# A nanobody at the surface of a VapC ribonuclease

The surface this nanobody covers consists of helices and adjoining loops, where aromatic and small nonpolar side chains lie among acidic ones. It belongs to a VapC toxin family PIN domain ribonuclease from an unclassified Salinibacterium. All structures here are computed, and each verdict rests on a prediction of the interface, not on a measured affinity.

Target sequence: MILDAKTLVEYFDAGAEGHWSVAGEIEFVAEFEQLVVSPFVIAELEPLVRAKFSFEGWCAVLEELAGGAWTIAVVDAAHLAAMRQQLDTQCVDRNTSADASAAVLAAS

Starting nanobody: QVQLVESGGGLVQAGGSLRLSCAASGFTDSILLMAWYRQAPGKEREWVAAILVPTGSTKYADSVKGRFTISRDNAKNTVYLQMNSLKPEDTAVYYCYVDSDEEYWGQGTQVTVSA

Predicted complex (target, then binder):
Amino acid sequence: MILDAKTLVEYFDAGAEGHWSVAGEIEFVAEFEQLVVSPFVIAELEPLVRAKFSFEGWCAVLEELAGGAWTIAVVDAAHLAAMRQQLDTQCVDRNTSADASAAVLAAS
Amino acid sequence: QVQLVESGGGLVQAGGSLRLSCAASGFTDSILLMAWYRQAPGKEREWVAAILVPTGSTKYADSVKGRFTISRDNAKNTVYLQMNSLKPEDTAVYYCYVDSDEEYWGQGTQVTVSA
Repeated sequence: MILDAKTLVEYFDAGAEGHWSVAGEIEFVAEFEQLVVSPFVIAELEPLVRAKFSFEGWCAVLEELAGGAWTIAVVDAAHLAAMRQQLDTQCVDRNTSADASAAVLAAS
Repeated sequence: QVQLVESGGGLVQAGGSLRLSCAASGFTDSILLMAWYRQAPGKEREWVAAILVPTGSTKYADSVKGRFTISRDNAKNTVYLQMNSLKPEDTAVYYCYVDSDEEYWGQGTQVTVSA
């Protein structure tokens, strides 16, 4: 399962409208698949978490992502080149590098 | 209004046990992190244990692993610190910490471990 920043924000914010649906899906899927997160998605997640919570809270989220239950994607030059192609095909939308990175991972 | 009410501190002999409680009330926003910190006289406040509320994941400082257990009562929004095999070096004021819309700290509860 390829995670985006919107999904992760809902997962880590127990008060978010979609939290319980997202948490149930992630916990179910984790029994059968790897939970994959791009470093670009983590970078987008940080300001979203820190806007509502503290630096200490962000540090705890980062430690959770590093804790082995999550697969952190490796980003190399080929991945960046593929991201550039994702941005070209979506130029009518203002997609971020995190969105492009997640799309590259989903296509692989 | 947000309130953190700590209890369970006291004097105990080395090798003994204590259970700290922190009742969190008045939160209108979601809670991300609940933790315990401690501060010994003349030292900086140090992190002891934490629970990441959305996932239930727990973490511990190396100095307390295997001896201390953090837990949370979902129904009461209360966090606990079970402290076993206490040592004189565990003597400190223990503070409850909550990360929500802001950072909140309890008043502290004294734990004293005699040799």

Residues are numbered sequentially along each chain, not by an antibody scheme. Every substitution is in the binder, and each step is compared with the reference, the best design up to that point. The starting nanobody is the first reference.

## The binding loops around target F12 and F53

The first step changes P to S at position 54, where the CDR2 proline rests against target F12. This is expected to hurt, and the reference stands. The variant has no reliable docked arrangement. Proline may brace the loop in this sequence, support that a more flexible serine would not supply.

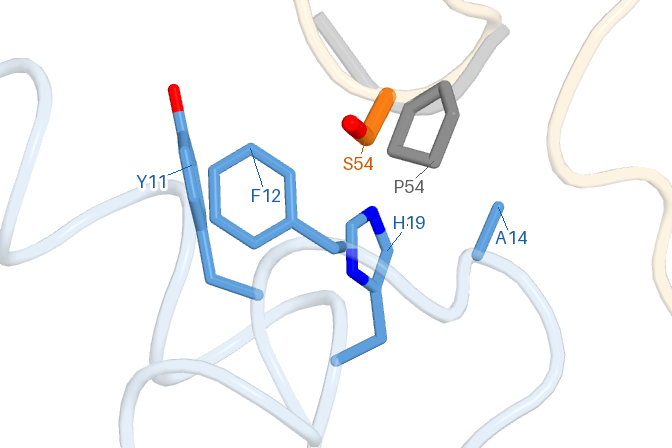
P to S at position 54 near target Y11, F12, A14 and H19, with the old side chain gray, the new one orange and target residues blue. These views use one predicted model apiece and draw its polar contacts as dashes; the description keeps to bonds found in a majority of the models.

Step 2 combines L to F at positions 32 and 33, L to I at position 52 and S to A at position 57. Between them, the leucines cover target F12, F53, E56, G57, A60, V61 and E64, while the serine hydrogen-bonds to E64. The set is expected to hurt badly and is dropped, with no dependable pose. Crowding by the rings and loss of the hydroxyl are both plausible causes.

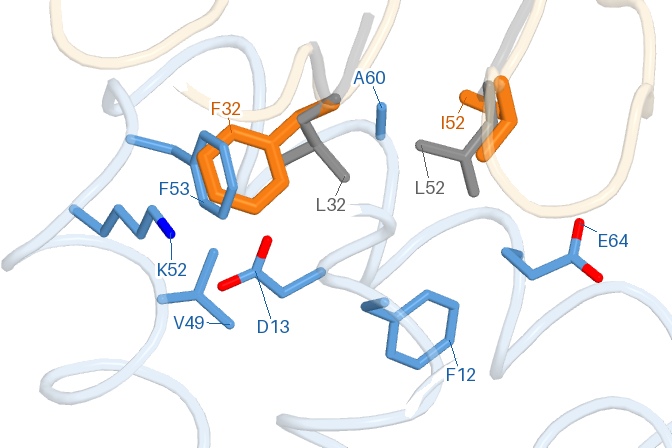
L to F at position 32 and L to I at position 52, overlaid on the reference pose near target F12, F53, A60 and E64.

Step 3 changes S to W at position 100, a CDR3 residue that only grazes target K52 and F53. The prediction is that this hurts greatly, so serine stays. No convincing complex forms, and the faint original contacts do not explain why.

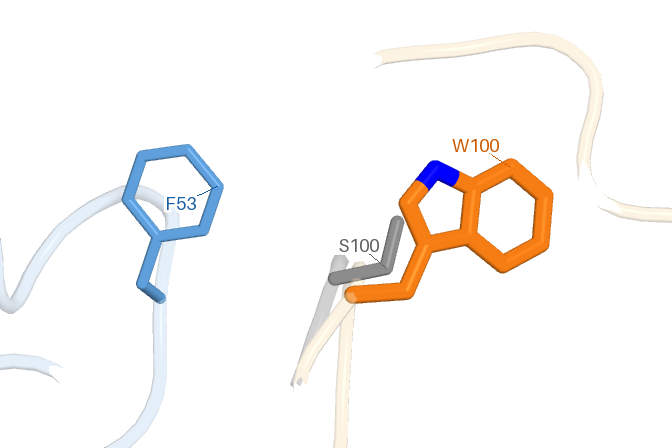
S to W at position 100 beside target F53.

## The helix face around target A60 and E64

In step 4, T becomes D at position 55. The threonine lies against target Y11, F12 and E64. A large setback is expected, and the substitution is discarded. The binder can no longer be placed reliably, probably because a carboxylate suits neither the aromatic rings nor the nearby glutamate.

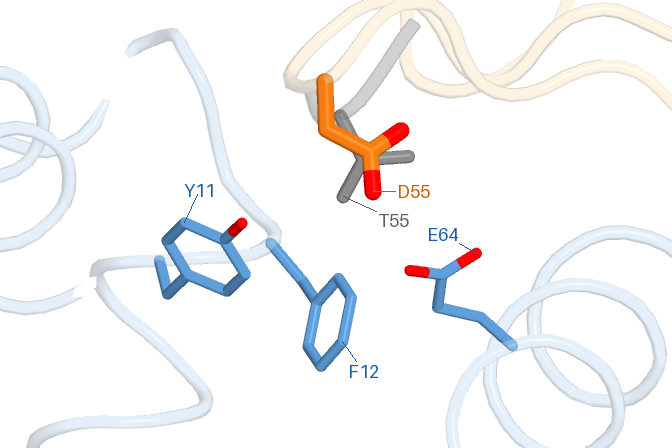
T to D at position 55, overlaid on the reference pose near target Y11, F12 and E64.

Step 5 makes four substitutions: L to Y at position 32, L to F at position 52, D to M at position 99 and E to Y at position 103. The leucines meet the target's nonpolar patch, binder D99 hydrogen-bonds to target S54 and G57, and binder E103 touches target S54. Together they are expected to hurt severely, and none is kept. The pose becomes uncertain. Methionine cannot reproduce the aspartate's hydrogen bonds, though the three added rings may matter too.

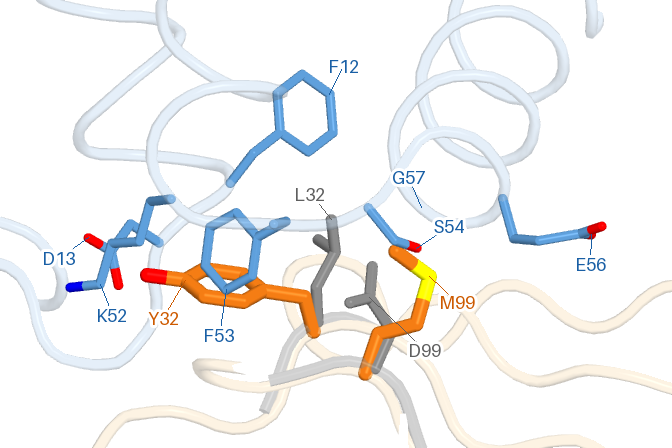
D to M at position 99 and L to Y at position 32, overlaid on the reference pose near target F12, F53, S54 and G57.

Step 6 changes S to K at position 57, whose hydroxyl bonds to target E64. Although the charges are complementary, lysine is expected to hurt a great deal and is rejected. No trustworthy pose shows a salt bridge. The site may need a short hydrogen-bond donor that a long, flexible chain cannot replace.

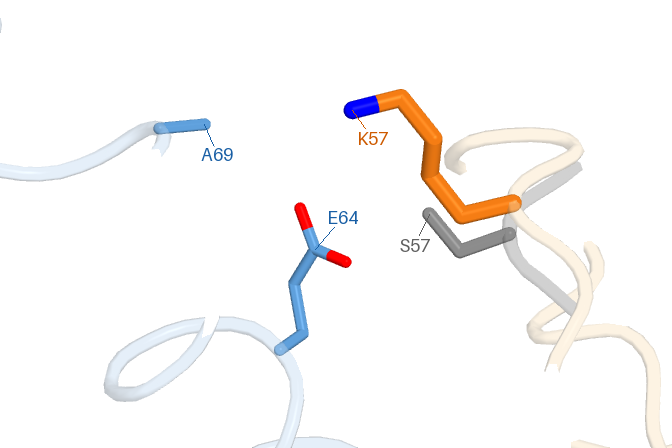
S to K at position 57 near target E64 and A69.

Step 7 brings S to V at position 30, T to W at position 55, K to R at position 59 and Y to H at position 97. The old residues respectively bond to target D13, lie against Y11, F12 and E64, touch E63, and contact S54 and E56. This combination is predicted to hurt heavily and is set aside. Docking is unresolved. Valine has no hydroxyl for target D13 and tryptophan may be too large, but neither effect is isolated.

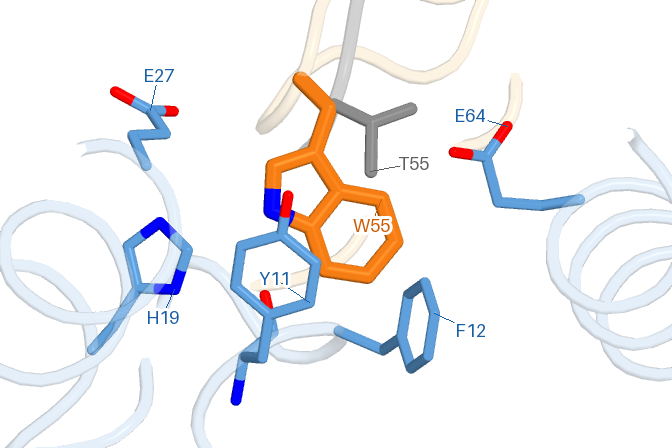
T to W at position 55, overlaid on the reference pose near target Y11, F12 and E64.

In step 8, L becomes P at position 33, where leucine covers target E56 and A60. Leucine is retained, because the change is expected to hurt sharply. The variant lacks a credible pose. Proline shortens the side chain's reach and removes a backbone NH, which could disturb the end of CDR1.

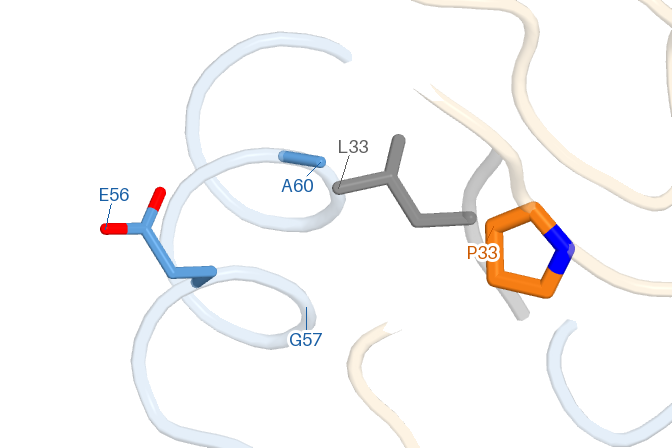
L to P at position 33, overlaid on the reference pose near target E56, G57 and A60.

## The contacts around target S54 and D13

Step 9 changes Y to F at position 97. The tyrosine hydrogen-bonds to target S54 and leans on E56. This is expected to make little difference, so the reference is unchanged. Phenylalanine keeps the E56 contact without the hydrogen bond, and binder E103 gains a bond to the backbone of target E56, amid small packing gains and losses elsewhere. The hydroxyl appears dispensable.

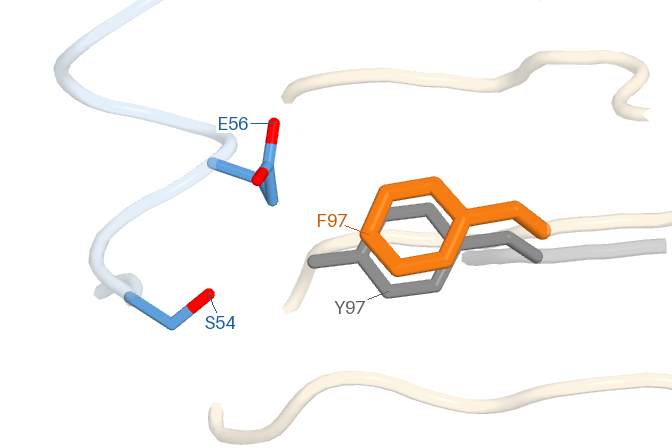
Y to F at position 97 beside target S54 and E56.

Step 10 combines S to L at position 30, L to I at position 33, S to P at position 100 and E to R at position 103. The original residues bond to target D13, cover E56 and A60, brush K52 and F53, and touch S54, in that order. The group is expected to hurt considerably and goes no further. No pose is well supported. The lost hydroxyl or a CDR3 constrained by proline could contribute.

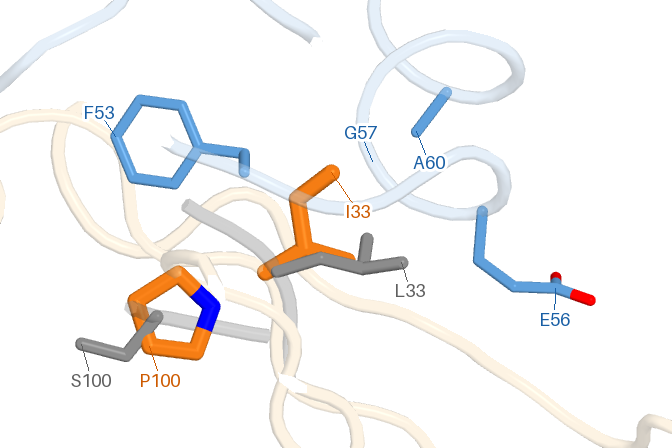
L to I at position 33 and S to P at position 100, overlaid on the reference pose near target F53, E56 and A60.

Step 11 tries S to T at position 30, L to V at position 52, Y to K at position 97 and D to L at position 99. These sites contact target D13, the patch from F12 to the A60 helix, and the region around S54. Predicted binding is badly hurt, and the starting design remains the reference. The binder has no settled placement. Valine may reach too little of the patch, and leucine cannot make the aspartate's hydrogen bonds.

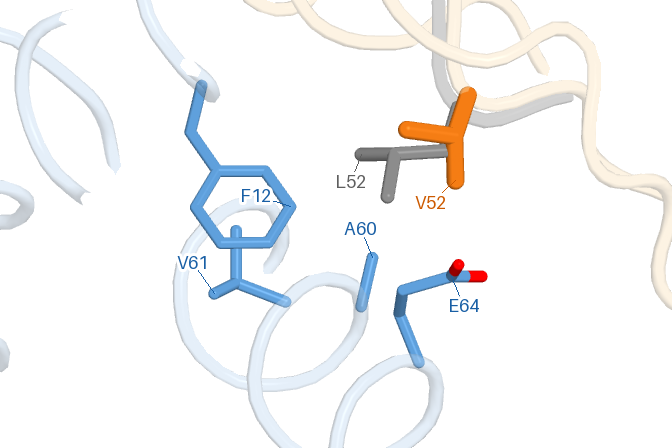
L to V at position 52, overlaid on the reference pose near target F12, A60, V61 and E64.

Step 12 joins D to S at position 29, I to M at position 31, P to S at position 54 and S to W at position 100. The first two residues have no steady target contact, the proline rests on target F12, and the serine grazes K52 and F53. The combination is expected to help, and all four enter the new reference.

Binder M31 now packs against target A14 and uses its backbone to hydrogen-bond with D13 and A14. Binder S29 skims target D13, G15 and A16, binder S54 still meets F12, and W100 remains peripheral. Binder S30 and V53 gain packing, while L33 and L52 lose some.

The substitutions at positions 54 and 100 each hurt alone, so their effects depend on context. A better-seated CDR1, with one less negative charge near target D13, may compensate, but no single substitution can be credited.

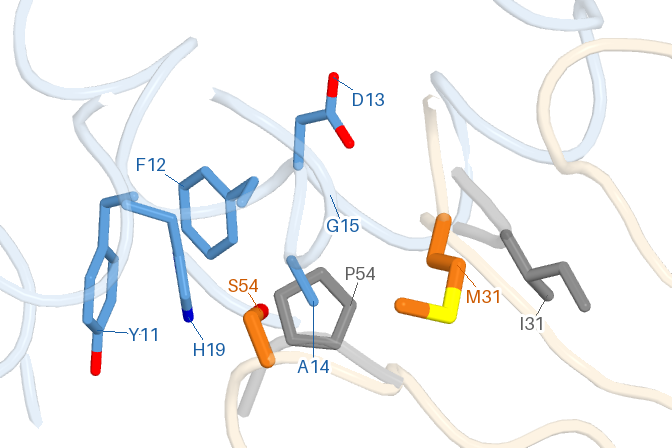
P to S at position 54 and I to M at position 31 near target F12, D13, A14 and G15.

In step 13, S becomes R at position 30. The serine bonds to target D13 and now also touches F53. Arginine is expected to hurt markedly and is not adopted. No reliable complex emerges, suggesting that a short side chain's fit matters more here than a charge opposite to the aspartate's.

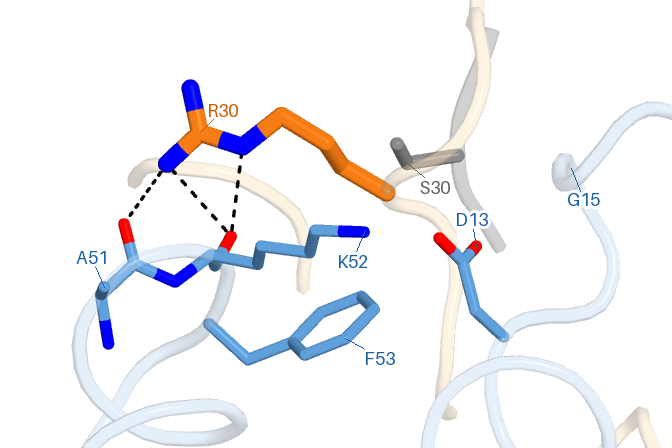
S to R at position 30 near target D13, K52 and F53.

## CDR3 and the neighbouring nonpolar patch

Step 14 changes D to S at position 99. The aspartate packs against target F53 and S54 and hydrogen-bonds to both the side chain and backbone of S54. The expected harm is large, so aspartate stays. With serine, the pose is indeterminate. A carboxylate is well suited to accepting backbone hydrogen bonds at the start of a helix, and one hydroxyl probably cannot do the same work.

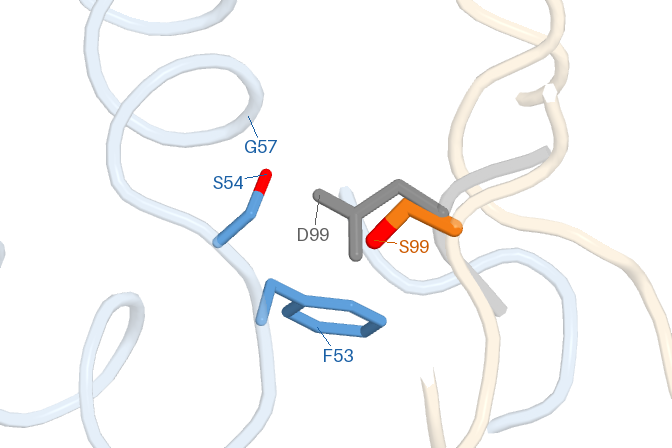
D to S at position 99, overlaid on the reference pose near target F53, S54 and G57.

Step 15 changes Y to W at position 97, where tyrosine bonds to target S54. This is expected to help, and the variant becomes the reference. Tryptophan only brushes target S54 and E56, while binder L52 regains target F12 and loses A60. As with phenylalanine, the hydroxyl proves unnecessary in the model. The larger ring may adjust how the binder sits, although the contacts do not clearly explain the gain.

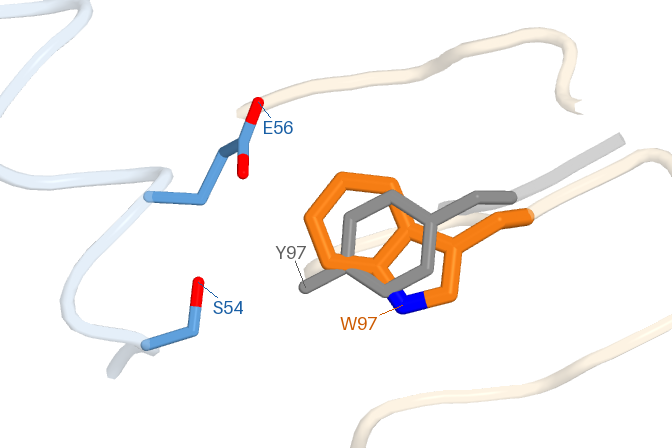
Y to W at position 97 beside target S54 and E56.

In step 16, W becomes F at position 100, at the fringe of target K52 and F53. The smaller ring is expected to help and is carried forward. It touches the same two residues just as lightly, so the contacts leave the improvement unexplained.

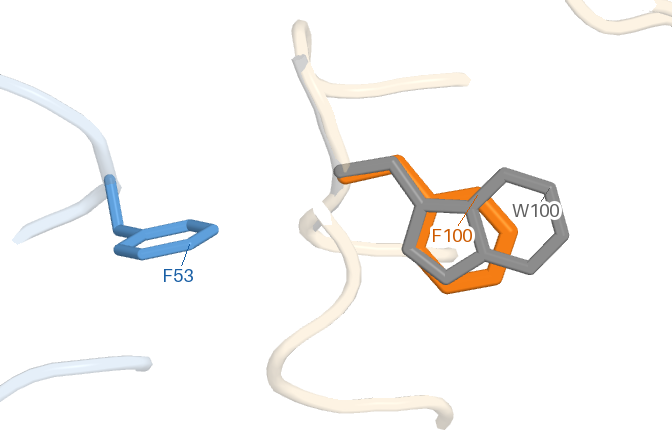
W to F at position 100 beside target F53.

Step 17 combines L to Y at position 33, L to F at position 52, T to F at position 55 and D to E at position 99. The first three residues collectively cover target Y11, A60 and E64, and the aspartate bonds to S54 and G57. These substitutions are expected to hurt greatly, leaving the reference in place. No dependable pose remains. The rings may crowd the helix, and glutamate may overreach the aspartate's partners.

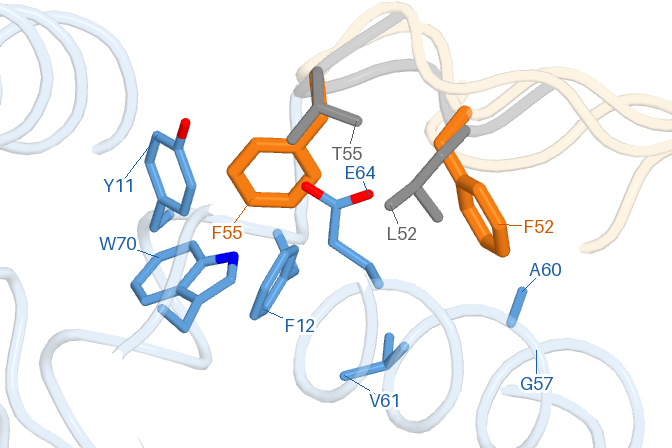
T to F at position 55 and L to F at position 52, overlaid on the reference pose near target Y11, F12, A60 and E64.

Step 18 changes L to Y at position 32, where leucine nestles among target F12, F53, G57 and V61. Tyrosine is predicted to hurt severely and is discarded. The binder cannot be docked with confidence, probably because this nonpolar hollow accommodates neither a rigid ring nor its hydroxyl well.

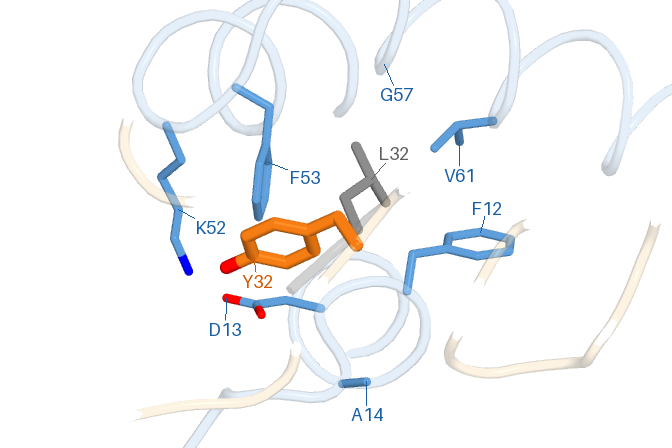
L to Y at position 32, overlaid on the reference pose near target F12, F53, G57 and V61.

## What the target surface favors

The best design is the reference from step 16, which differs from the start by S29, M31, S54, W97 and F100. It is predicted to be far better than the starting nanobody, though its modelled interface is only moderately confident.

Final nanobody: QVQLVESGGGLVQAGGSLRLSCAASGFTSSMLLMAWYRQAPGKEREWVAAILVSTGSTKYADSVKGRFTISRDNAKNTVYLQMNSLKPEDTAVYYCWVDFDEEYWGQGTQVTVSA

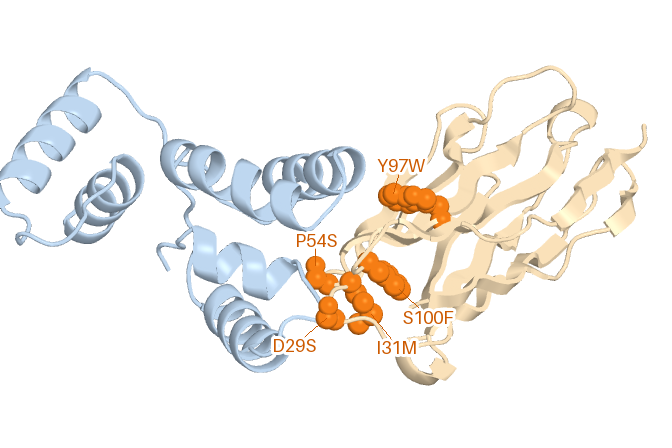
The whole final complex, with the target pale blue, the binder pale orange and side chains that differ from the start as orange spheres.

The predictions favor a compact nonpolar centre, with binder L32 among target F12, F53, G57 and V61, and binder L33 against A60. Binder L52 and T55 extend the contact to target E64 and Y11, although position 52 was only varied alongside others.

Around this centre, they favor short polar side chains: binder S30 for target D13, binder S57 for target E64, and binder D99 for target S54 and G57. The backbone of binder M31 adds bonds to the target's D13 and A14. At the edge, tryptophan is preferred at position 97, and phenylalanine over tryptophan at position 100, where tolerance for a ring depends on the rest of the sequence.

The predictions argue against tyrosine at position 32, proline at 33, aspartate at 55 and serine at 99. They also argue against replacing the serines at 30 and 57 with long basic residues, even though both face acidic groups on the target.